# Reading side-chain replacements in a minibinder for 8-oxo-dGTP diphosphatase

A phenylalanine projects from a strand of the target, 8-oxo-dGTP diphosphatase from Bacillota, where both a strand and a helix of a 69-residue minibinder meet it.

Target sequence: MEIWNAYTADGQLTDHTLTRGESIPDGLYHLVVECIIRHHDGSTLFMKRDSTKPSYPNYYEATAGGSALFGEIAEQAILREVREETGIELTVDQLRHHTHFVAHDDQCIFHCYWAETDWDKAAIQLQANETSNYIWVPQEKLKDFLETELVIPSQKDYVERLFLES

Starting binder: MKIKEKKMKVLGYNFTFIDDPSTGFEGTDEDAVVLAFFFLNRALRKKGLLDPKKFDKNYEEILEEAKKR

Folding the sequences together gives this model.
């Protein structure tokens, strides 16, 4: 059973909690956090979805993330999600917060980051039945990678807007 | 310090973007819509609430519409 803090639409913490899988009362929201991971050498981490995934099997995606748990602020949540999904241990000073929005129909408040790390590029942990491989894509190869490999379409556009449009 | 909000409704979905100094988001309305749908798609997938065929079709329509702006 996964429990979340409940917030108002403008981000004020309430006395309520929410439970994953249960309907969310009107006027209450939970936090969702997302992060793209860059290496200090300019490469970007992509994780390959396992062949058993119901959506986009064998596709690459660049983001890690999920719902903030009860008692977490957004930064704590993203550090935990990145560790769980990739094995990378980030610190708050490595985060760059670039997007904050509310999706009202789904009652989610999003905090979206990218991060820079000097983590050992070979020390990525895969999750059984979730990810089958990983790749660090150098900046100079990023455009070609997005054009030639199976990358989730929305991920292509997001990565292009963040790291190729300068 | 003042935080600006931008409310948007795209293809029946309601968003509020928060423009505060810490985020620095300066994209167009088109960029904001695309990014919002991207993050929502990923969140719904992780919750098991996404129909990828239906959502991917909507994403392509959103991208096409965004390019017209």
């Amino acid at each position: 059973m996964e429990i979340w803090n409940a917030y108002t639409a403008d981000g004020q913490l309430t006395d309520h909690t929410l439970t994953r899988g249960e309907s969310i009362p009107d006027g209450l929201y939970h936090l969702v956090v997302e992060c793209i991971i860059r290496h200090h050498d300019g490469s970007t981490l992509f994780m390959k979805r396992d062949s058993t995934k119901p959506s986009y099997p064998n596709y690459y995606e660049a983001t890690a993330g999920g719902s903030a748990l009860f008692g977490e602020i957004a930064e704590q949540a993203i550090l935990r999600e990145v560790r769980e999904e990739t094995g990378i241990e980030l610190t708050v000073d490595q985060l760059r917060h670039h997007t904050h929005f509310v999706a009202h129909d789904d009652q989610c408040i999003f905090h979206c980051y990218w991060a820079e790390t000097d983590w050992d590029k070979a020390a990525i942990q895969l999750q059984a039945n979730e990810t089958s491989n990983y790749i660090w894509v150098p900046q100079e190869k990023l455009k070609d990678f997005l054009e030639t490999e199976l990358v989730i379409p929305s991920q292509k556009d997001y990565v292009e807007r963040l790291f190729l449009e300068s | 310090m003042k935080i600006k909000e931008k409310k948007m409704k795209v293809l029946g979905y309601n968003f509020t973007f928060i423009d505060d100094p810490s985020t620095g988001f300066e994209g167009t309305d088109e960029d904001a819509v695309v990014l919002a749908f991207f993050f929502l798609n990923r969140a719904l997938r992780k919750k098991g609430l996404l129909d990828p065929k239906k959502f991917d079709k909507n994403y392509e329509e959103i991208l096409e519409e965004a390019k017209k702006r």

That residue is the target's Phe101. The binder's second strand pairs with the target backbone from His100 to His104, its first helix covers target Phe101, Phe110 and Tyr158, and its second helix reaches target Tyr56 and Pro153.

Nothing here is measured in a lab: structures and outcomes alike are computed predictions. Each mutant carries one or two binder replacements and is compared with the current lead, initially the starting binder.

## 1. I18S

Q: If I18S goes into the binder, is the complex predicted to be more or less stable?

A: Far more stable. Binder Ile18, on the second strand, pairs its backbone with target His100 and touches Phe101, whereas Ser18 holds no lasting contact. Elsewhere, binder Tyr13, Val34 and Leu35 gain contacts with target Asp105, Tyr158 and Phe101, respectively, while binder Phe38 and Phe39 lose some. The binder may settle differently, but the local losses do not explain the gain. This mutant becomes the current lead.

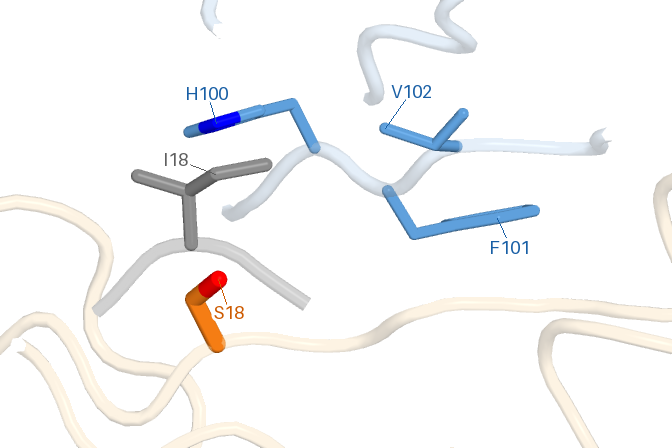
I18S near target His100, Phe101 and Val102, with the old side chain gray, the new one orange and target residues blue. The close-ups each come from a single predicted structure, whose polar contacts are dashed; the text counts only contacts that most of the models share.

## 2. F39W and D56S

Q: Is predicted binding lost with F39W and D56S?

A: No, it is preserved. In the first helix, Trp39 keeps the phenylalanine's partners, including target Phe101 and Phe110, reaches target Val32 and hydrogen-bonds to Asp106. In the second, Ser56 gives up the aspartate's hydrogen bond to target Tyr56. The effects may cancel or both be small. Neither replacement is kept.

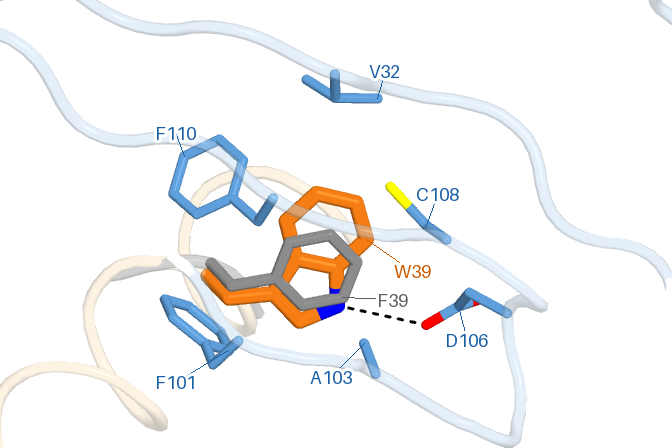
F39W among target Val32, Phe101, Asp106 and Phe110.

## 3. T23V

Q: Is the T23V mutant likely to gain or lose affinity?

A: It is predicted to lose a great deal. Binder Thr23 sits in a loop against target His97; with valine, the binder cannot be placed reliably, so its contacts are unknown. Valine has a methyl where threonine has a hydroxyl, which suggests that the loop needs this polar group. Thr23 stays.

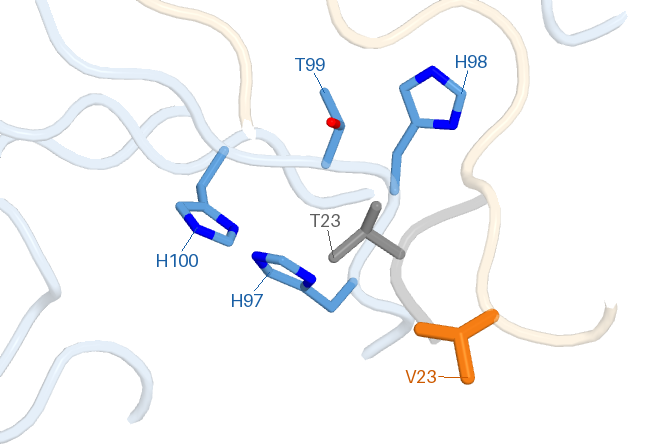
T23V, overlaid on the current lead's pose, beside target His97, His98, Thr99 and His100.

## 4. F38M

Q: Can F38M be regarded as beneficial for modelled engagement of the target?

A: Yes, it is beneficial. In the first helix, Met38 retains the ring's contacts with target Phe110, Gln155 and Tyr158 but drops Glu34 and Thr63. A slender, flexible chain probably fits this partly polar patch more easily than a rigid ring. The mutant, carrying I18S and F38M, becomes the current lead.

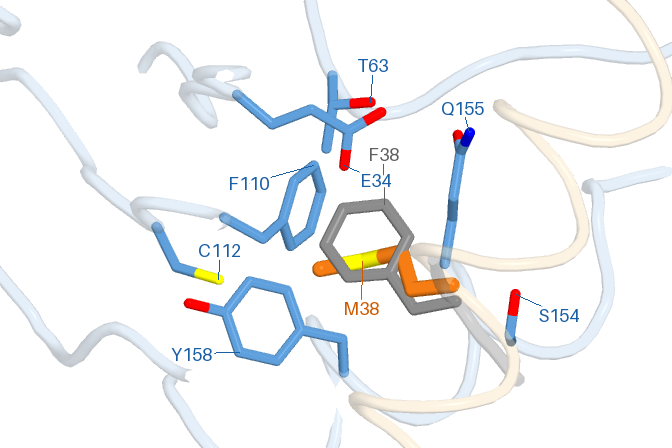
F38M among target Glu34, Thr63, Phe110, Gln155 and Tyr158.

## 5. S18I and G27T

Q: Is S18I with G27T a predicted upgrade?

A: Yes, an upgrade. Restored Ile18 pairs its backbone with target His100 again, and Thr27 grazes target Thr99 from a loop where glycine has no lasting contact. Nearby, binder Phe25 meets target His98, and binder Thr28 hydrogen-bonds to target Arg161. Neither replacement can take sole credit, especially as removing Ile18 helps in the first mutant. Both enter the current lead.

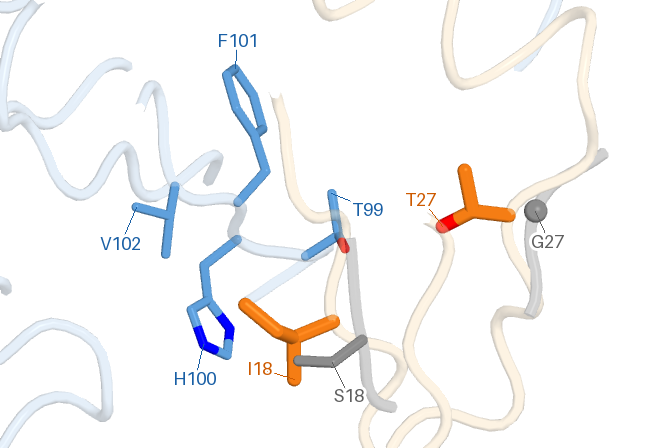
S18I and G27T beside target Thr99, His100, Phe101 and Val102.

## 6. M38Q

Q: With M38Q in the binder, is the modelled complex more or less stable?

A: About equally stable. Gln38 stays against target Gln155 and Tyr158, leaves Glu34, and hydrogen-bonds to Ser154 and the Gln155 backbone. Glutamine resembles methionine in length and flexibility, and its new bonds may only repay the cost of taking an amide out of water. Met38 stays.

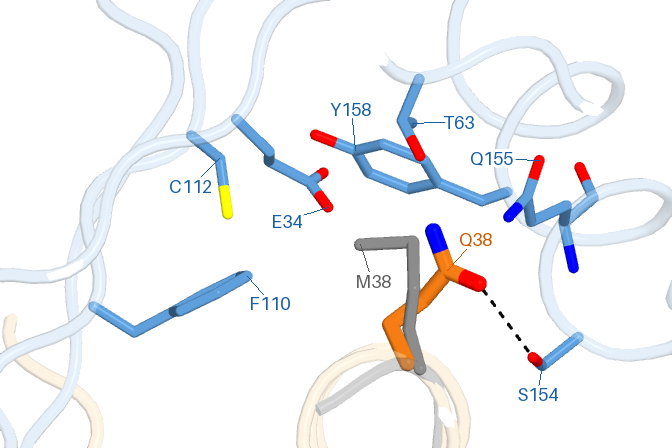
M38Q near target Glu34, Ser154, Gln155 and Tyr158.

## 7. F37Y

Q: Is computed binding lost with F37Y?

A: No, it holds. Either ring at this first-helix position only skims target Ser154, so the added hydroxyl apparently finds little to do at the interface. The current lead keeps Phe37.

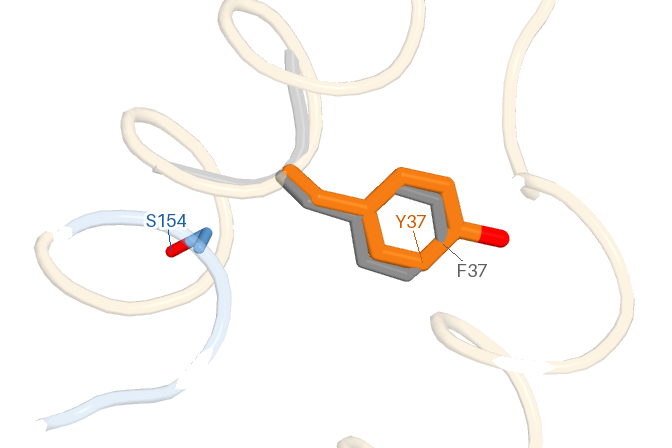
F37Y beside target Ser154.

## 8. D31K

Q: Is the D31K mutant expected to gain or lose affinity?

A: Likely neither; predicted affinity holds. Asp31, in the first helix, forms a salt bridge with target Arg161, which lysine merely brushes. Binder Thr23 and Phe25 gain contacts with target His98 and Leu162, respectively, and these may offset the lost bridge. The replacement is not kept.

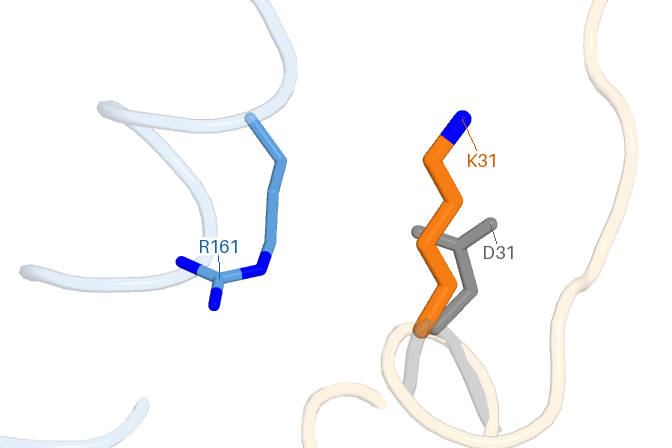
D31K beside target Arg161.

## 9. R42M

Q: Does R42M count as beneficial for predicted engagement?

A: No, it is inconsequential. Binder Arg42 hydrogen-bonds from the first helix to target Thr63, while methionine lies against target Val32 and Phe110. A polar contact seems to be traded for nonpolar ones of similar worth. Arg42 remains.

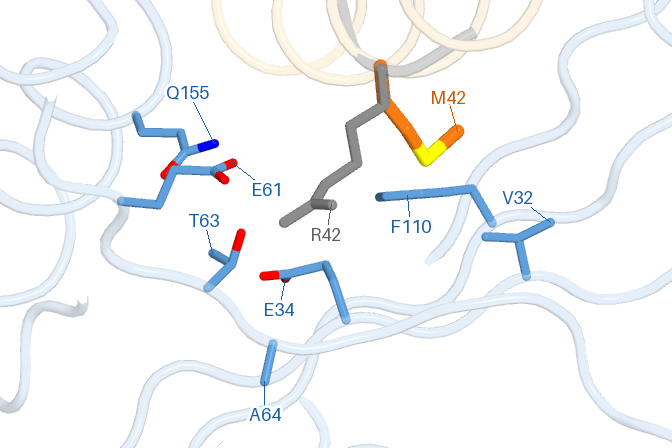
R42M among target Val32, Thr63 and Phe110.

## 10. F17I and R45L

Q: Do F17I and R45L make an upgrade in the prediction?

A: No, a downgrade. On the binder strand, Ile17 still touches target Phe101, though without an aromatic ring. In the first helix, Leu45 keeps target Tyr56 but loses the arginine's contact with Ser55 and salt bridge to Glu61. Binder Lys46 takes over that bridge, close to the like charge of target Arg49, and binder Asn41 loses its hydrogen bond to target Tyr56. Either replacement could be responsible, and both are dropped.

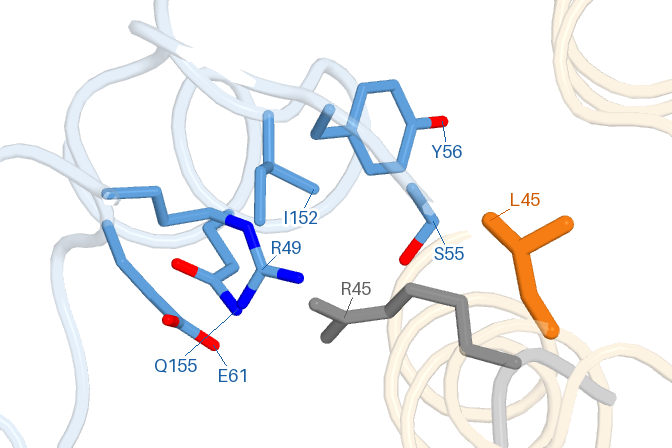
R45L near target Arg49, Ser55, Tyr56 and Glu61.

## 11. L35H

Q: If the binder takes L35H, is the computed complex more or less stable?

A: About as stable as before. From the first helix, Leu35 touches target Thr99, Phe101 and Tyr158. Histidine loses Thr99 but keeps the aromatic partners, against which its flat ring may serve as well as leucine. The current lead is unchanged.

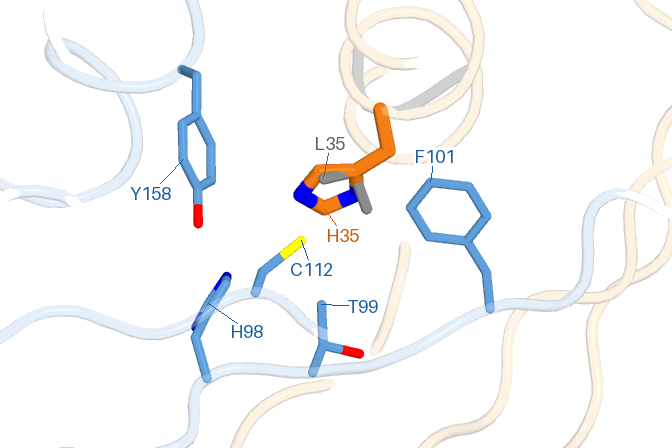
L35H among target Thr99, Phe101 and Tyr158.

## 12. M38W and R45F

Q: Is modelled binding lost with M38W and R45F?

A: Yes, it declines. In the first helix, Trp38 adds target Thr63, Phe110 and Cys112 to methionine's partners. Phe45 rests against target Pro54 and Ser55, giving up Tyr56 and the salt bridge to Glu61. Crowding by the large indole, loss of the charge pair, or both could account for the decline. Neither replacement is carried forward.

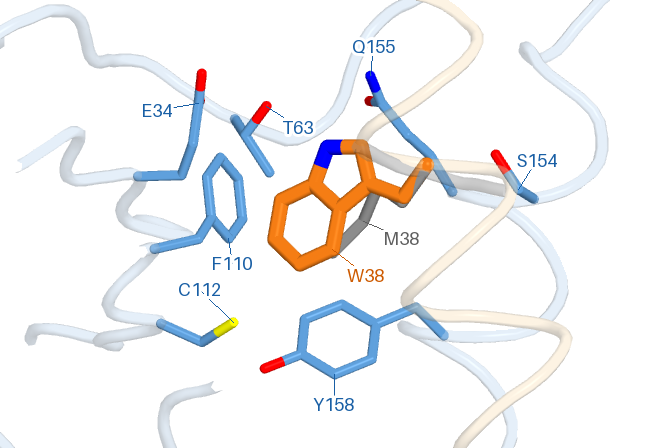
M38W among target Glu34, Thr63, Phe110, Cys112, Gln155 and Tyr158.

## 13. L63R

Q: Is affinity predicted to rise or fall in the L63R mutant?

A: Neither; it probably holds. Leu63, in the second helix, hardly reaches target Asp157, whereas arginine forms a salt bridge with it. Meanwhile binder Thr28 and Glu30 lose their polar links to target Arg161, perhaps cancelling the gain. Leu63 stays.

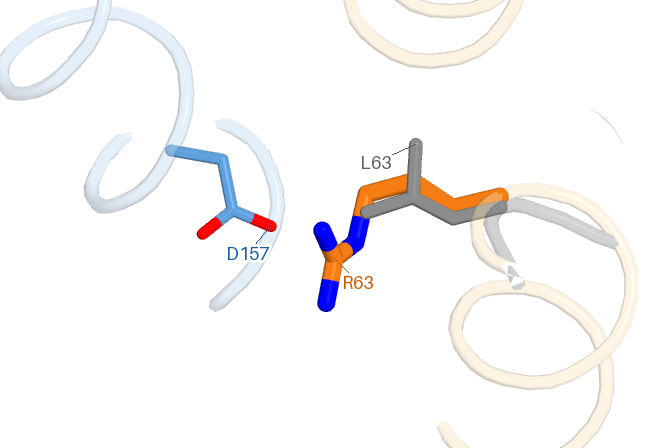
L63R beside target Asp157.

## 14. E30D

Q: Can E30D be regarded as beneficial for computed engagement?

A: No, it makes little difference. The shorter acid in the first helix keeps the salt bridge to target Arg161, which loses its hydrogen bond with binder Thr28 but gains contact with binder Val34. Either length of acid appears to suit this spot. Glu30 is retained.

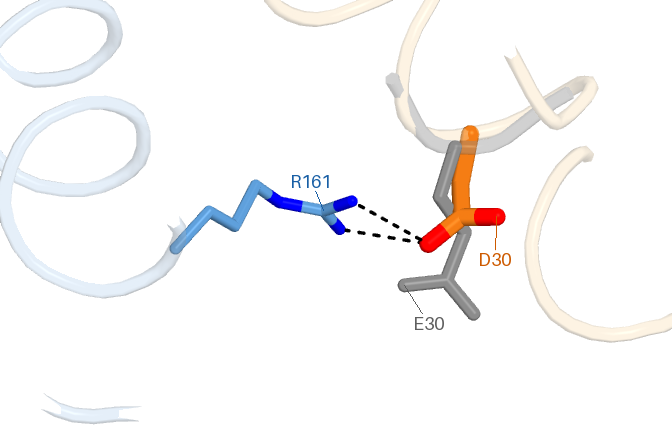
E30D beside target Arg161.

## 15. N14H and F17H

Q: Is N14H with F17H a predicted upgrade?

A: No, a downgrade. On the binder strand, His14 reproduces asparagine's hydrogen bonds to target His104 and Asp105. His17 keeps target Phe101 and adds a hydrogen bond to Thr99, but binder Phe39 loses touch with that phenylalanine. A more polar ring may suit this hydrophobic cluster poorly, although the two replacements are not tested separately. Both are dropped.

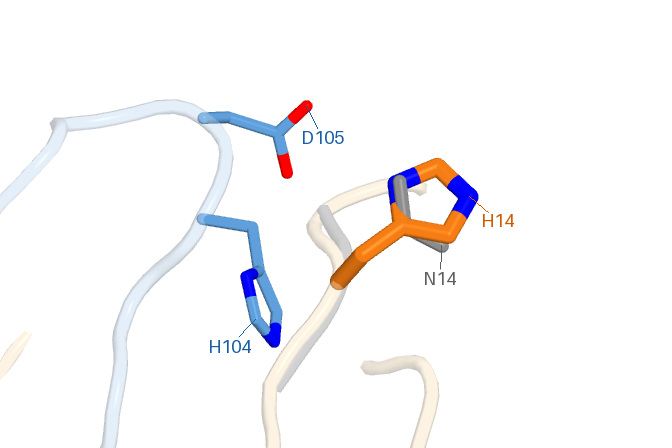
N14H beside target His104 and Asp105.

## 16. Y13V and F39M

Q: Do Y13V and F39M leave the modelled complex more or less stable?

A: About equally stable. Val13 touches target Asp105 from the strand, as tyrosine does, and Met39 covers the same patch as phenylalanine, including target Phe101, Ala103 and Phe110. Binder Lys47 loses its salt bridge to target Asp106 without evident net cost. Position 39 seems not to require a ring. Neither replacement is kept.

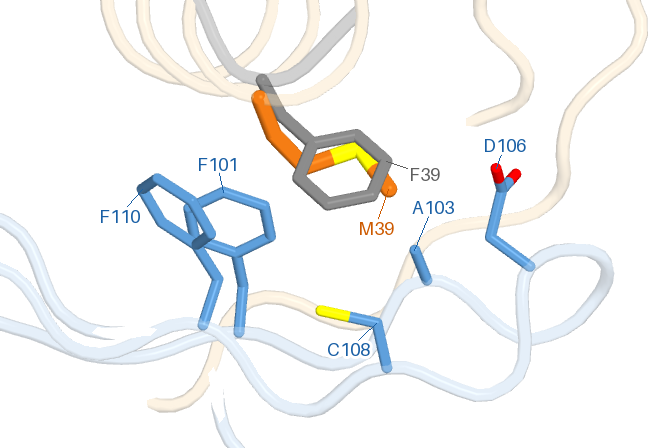
F39M among target Phe101, Ala103, Asp106, Cys108 and Phe110.

## 17. F15V and P52I

Q: Is predicted binding lost with F15V and P52I?

A: Yes, it declines. On the strand, Phe15 spans target Phe101 and Ala103, while the shorter valine reaches only Phe101; binder Tyr13 also parts from target Asp105. In the second helix, Ile52 adds target Ser55 to proline's contact with Tyr56. Thinner packing along the strand or the loss of proline's rigidity could be the cause. The current lead stands.

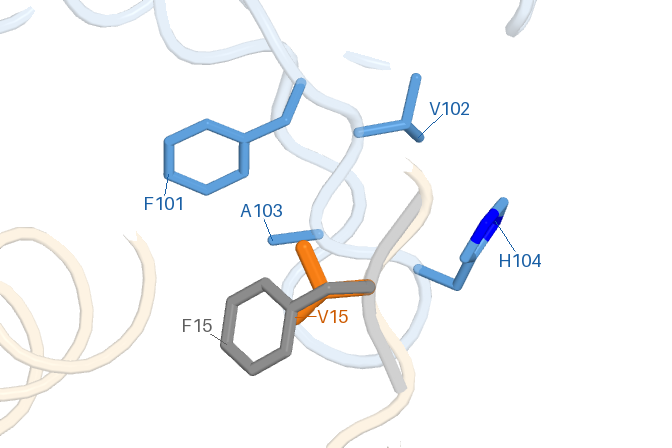
F15V beside target Phe101, Val102, Ala103 and His104.

## The best design and what the target favors

The best design overall is mutant 5, which is predicted to bind far better than the start. With Ile18 restored, it differs from the start only by G27T and F38M.

Final binder: MKIKEKKMKVLGYNFTFIDDPSTGFETTDEDAVVLAFMFLNRALRKKGLLDPKKFDKNYEEILEEAKKR

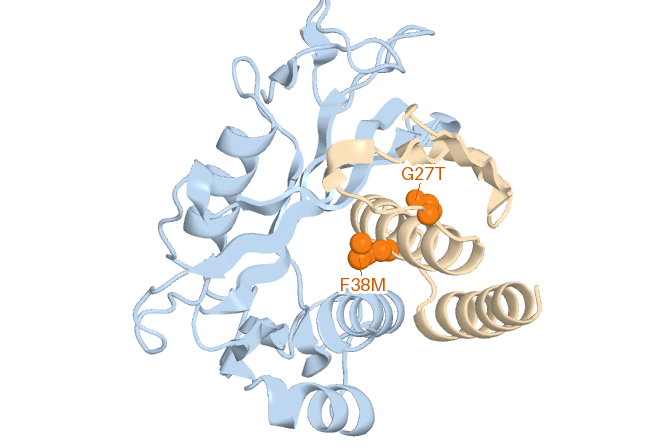
The whole final complex, with the target pale blue, the binder pale orange and side chains that differ from the start as orange spheres.

The predictions favor a binder strand whose positions 14, 16 and 18 pair with the backbone of target His104, Val102 and His100, although the last pairing is dispensable in one setting. Binder Phe15 and Phe17 cover target Phe101 and seem worth keeping: every mutant that changes either fares worse, though always with a second replacement.

In the first helix, they favor a flexible, unbranched methionine or glutamine at position 38, against target Gln155 and Tyr158. Position 39 accepts several large hydrophobic side chains over target Phe101 and Phe110, and position 35 takes leucine or histidine. The replacements tried at binder positions 30, 31, 37, 42 and 63 change little, even when a salt bridge comes or goes.

The predictions argue most strongly against valine in place of the binder's loop residue Thr23. They also disfavor an aromatic ring at position 38 and, on the evidence of paired replacements only, a hydrophobic substitute for binder Arg45, whose positive charge complements target Glu61.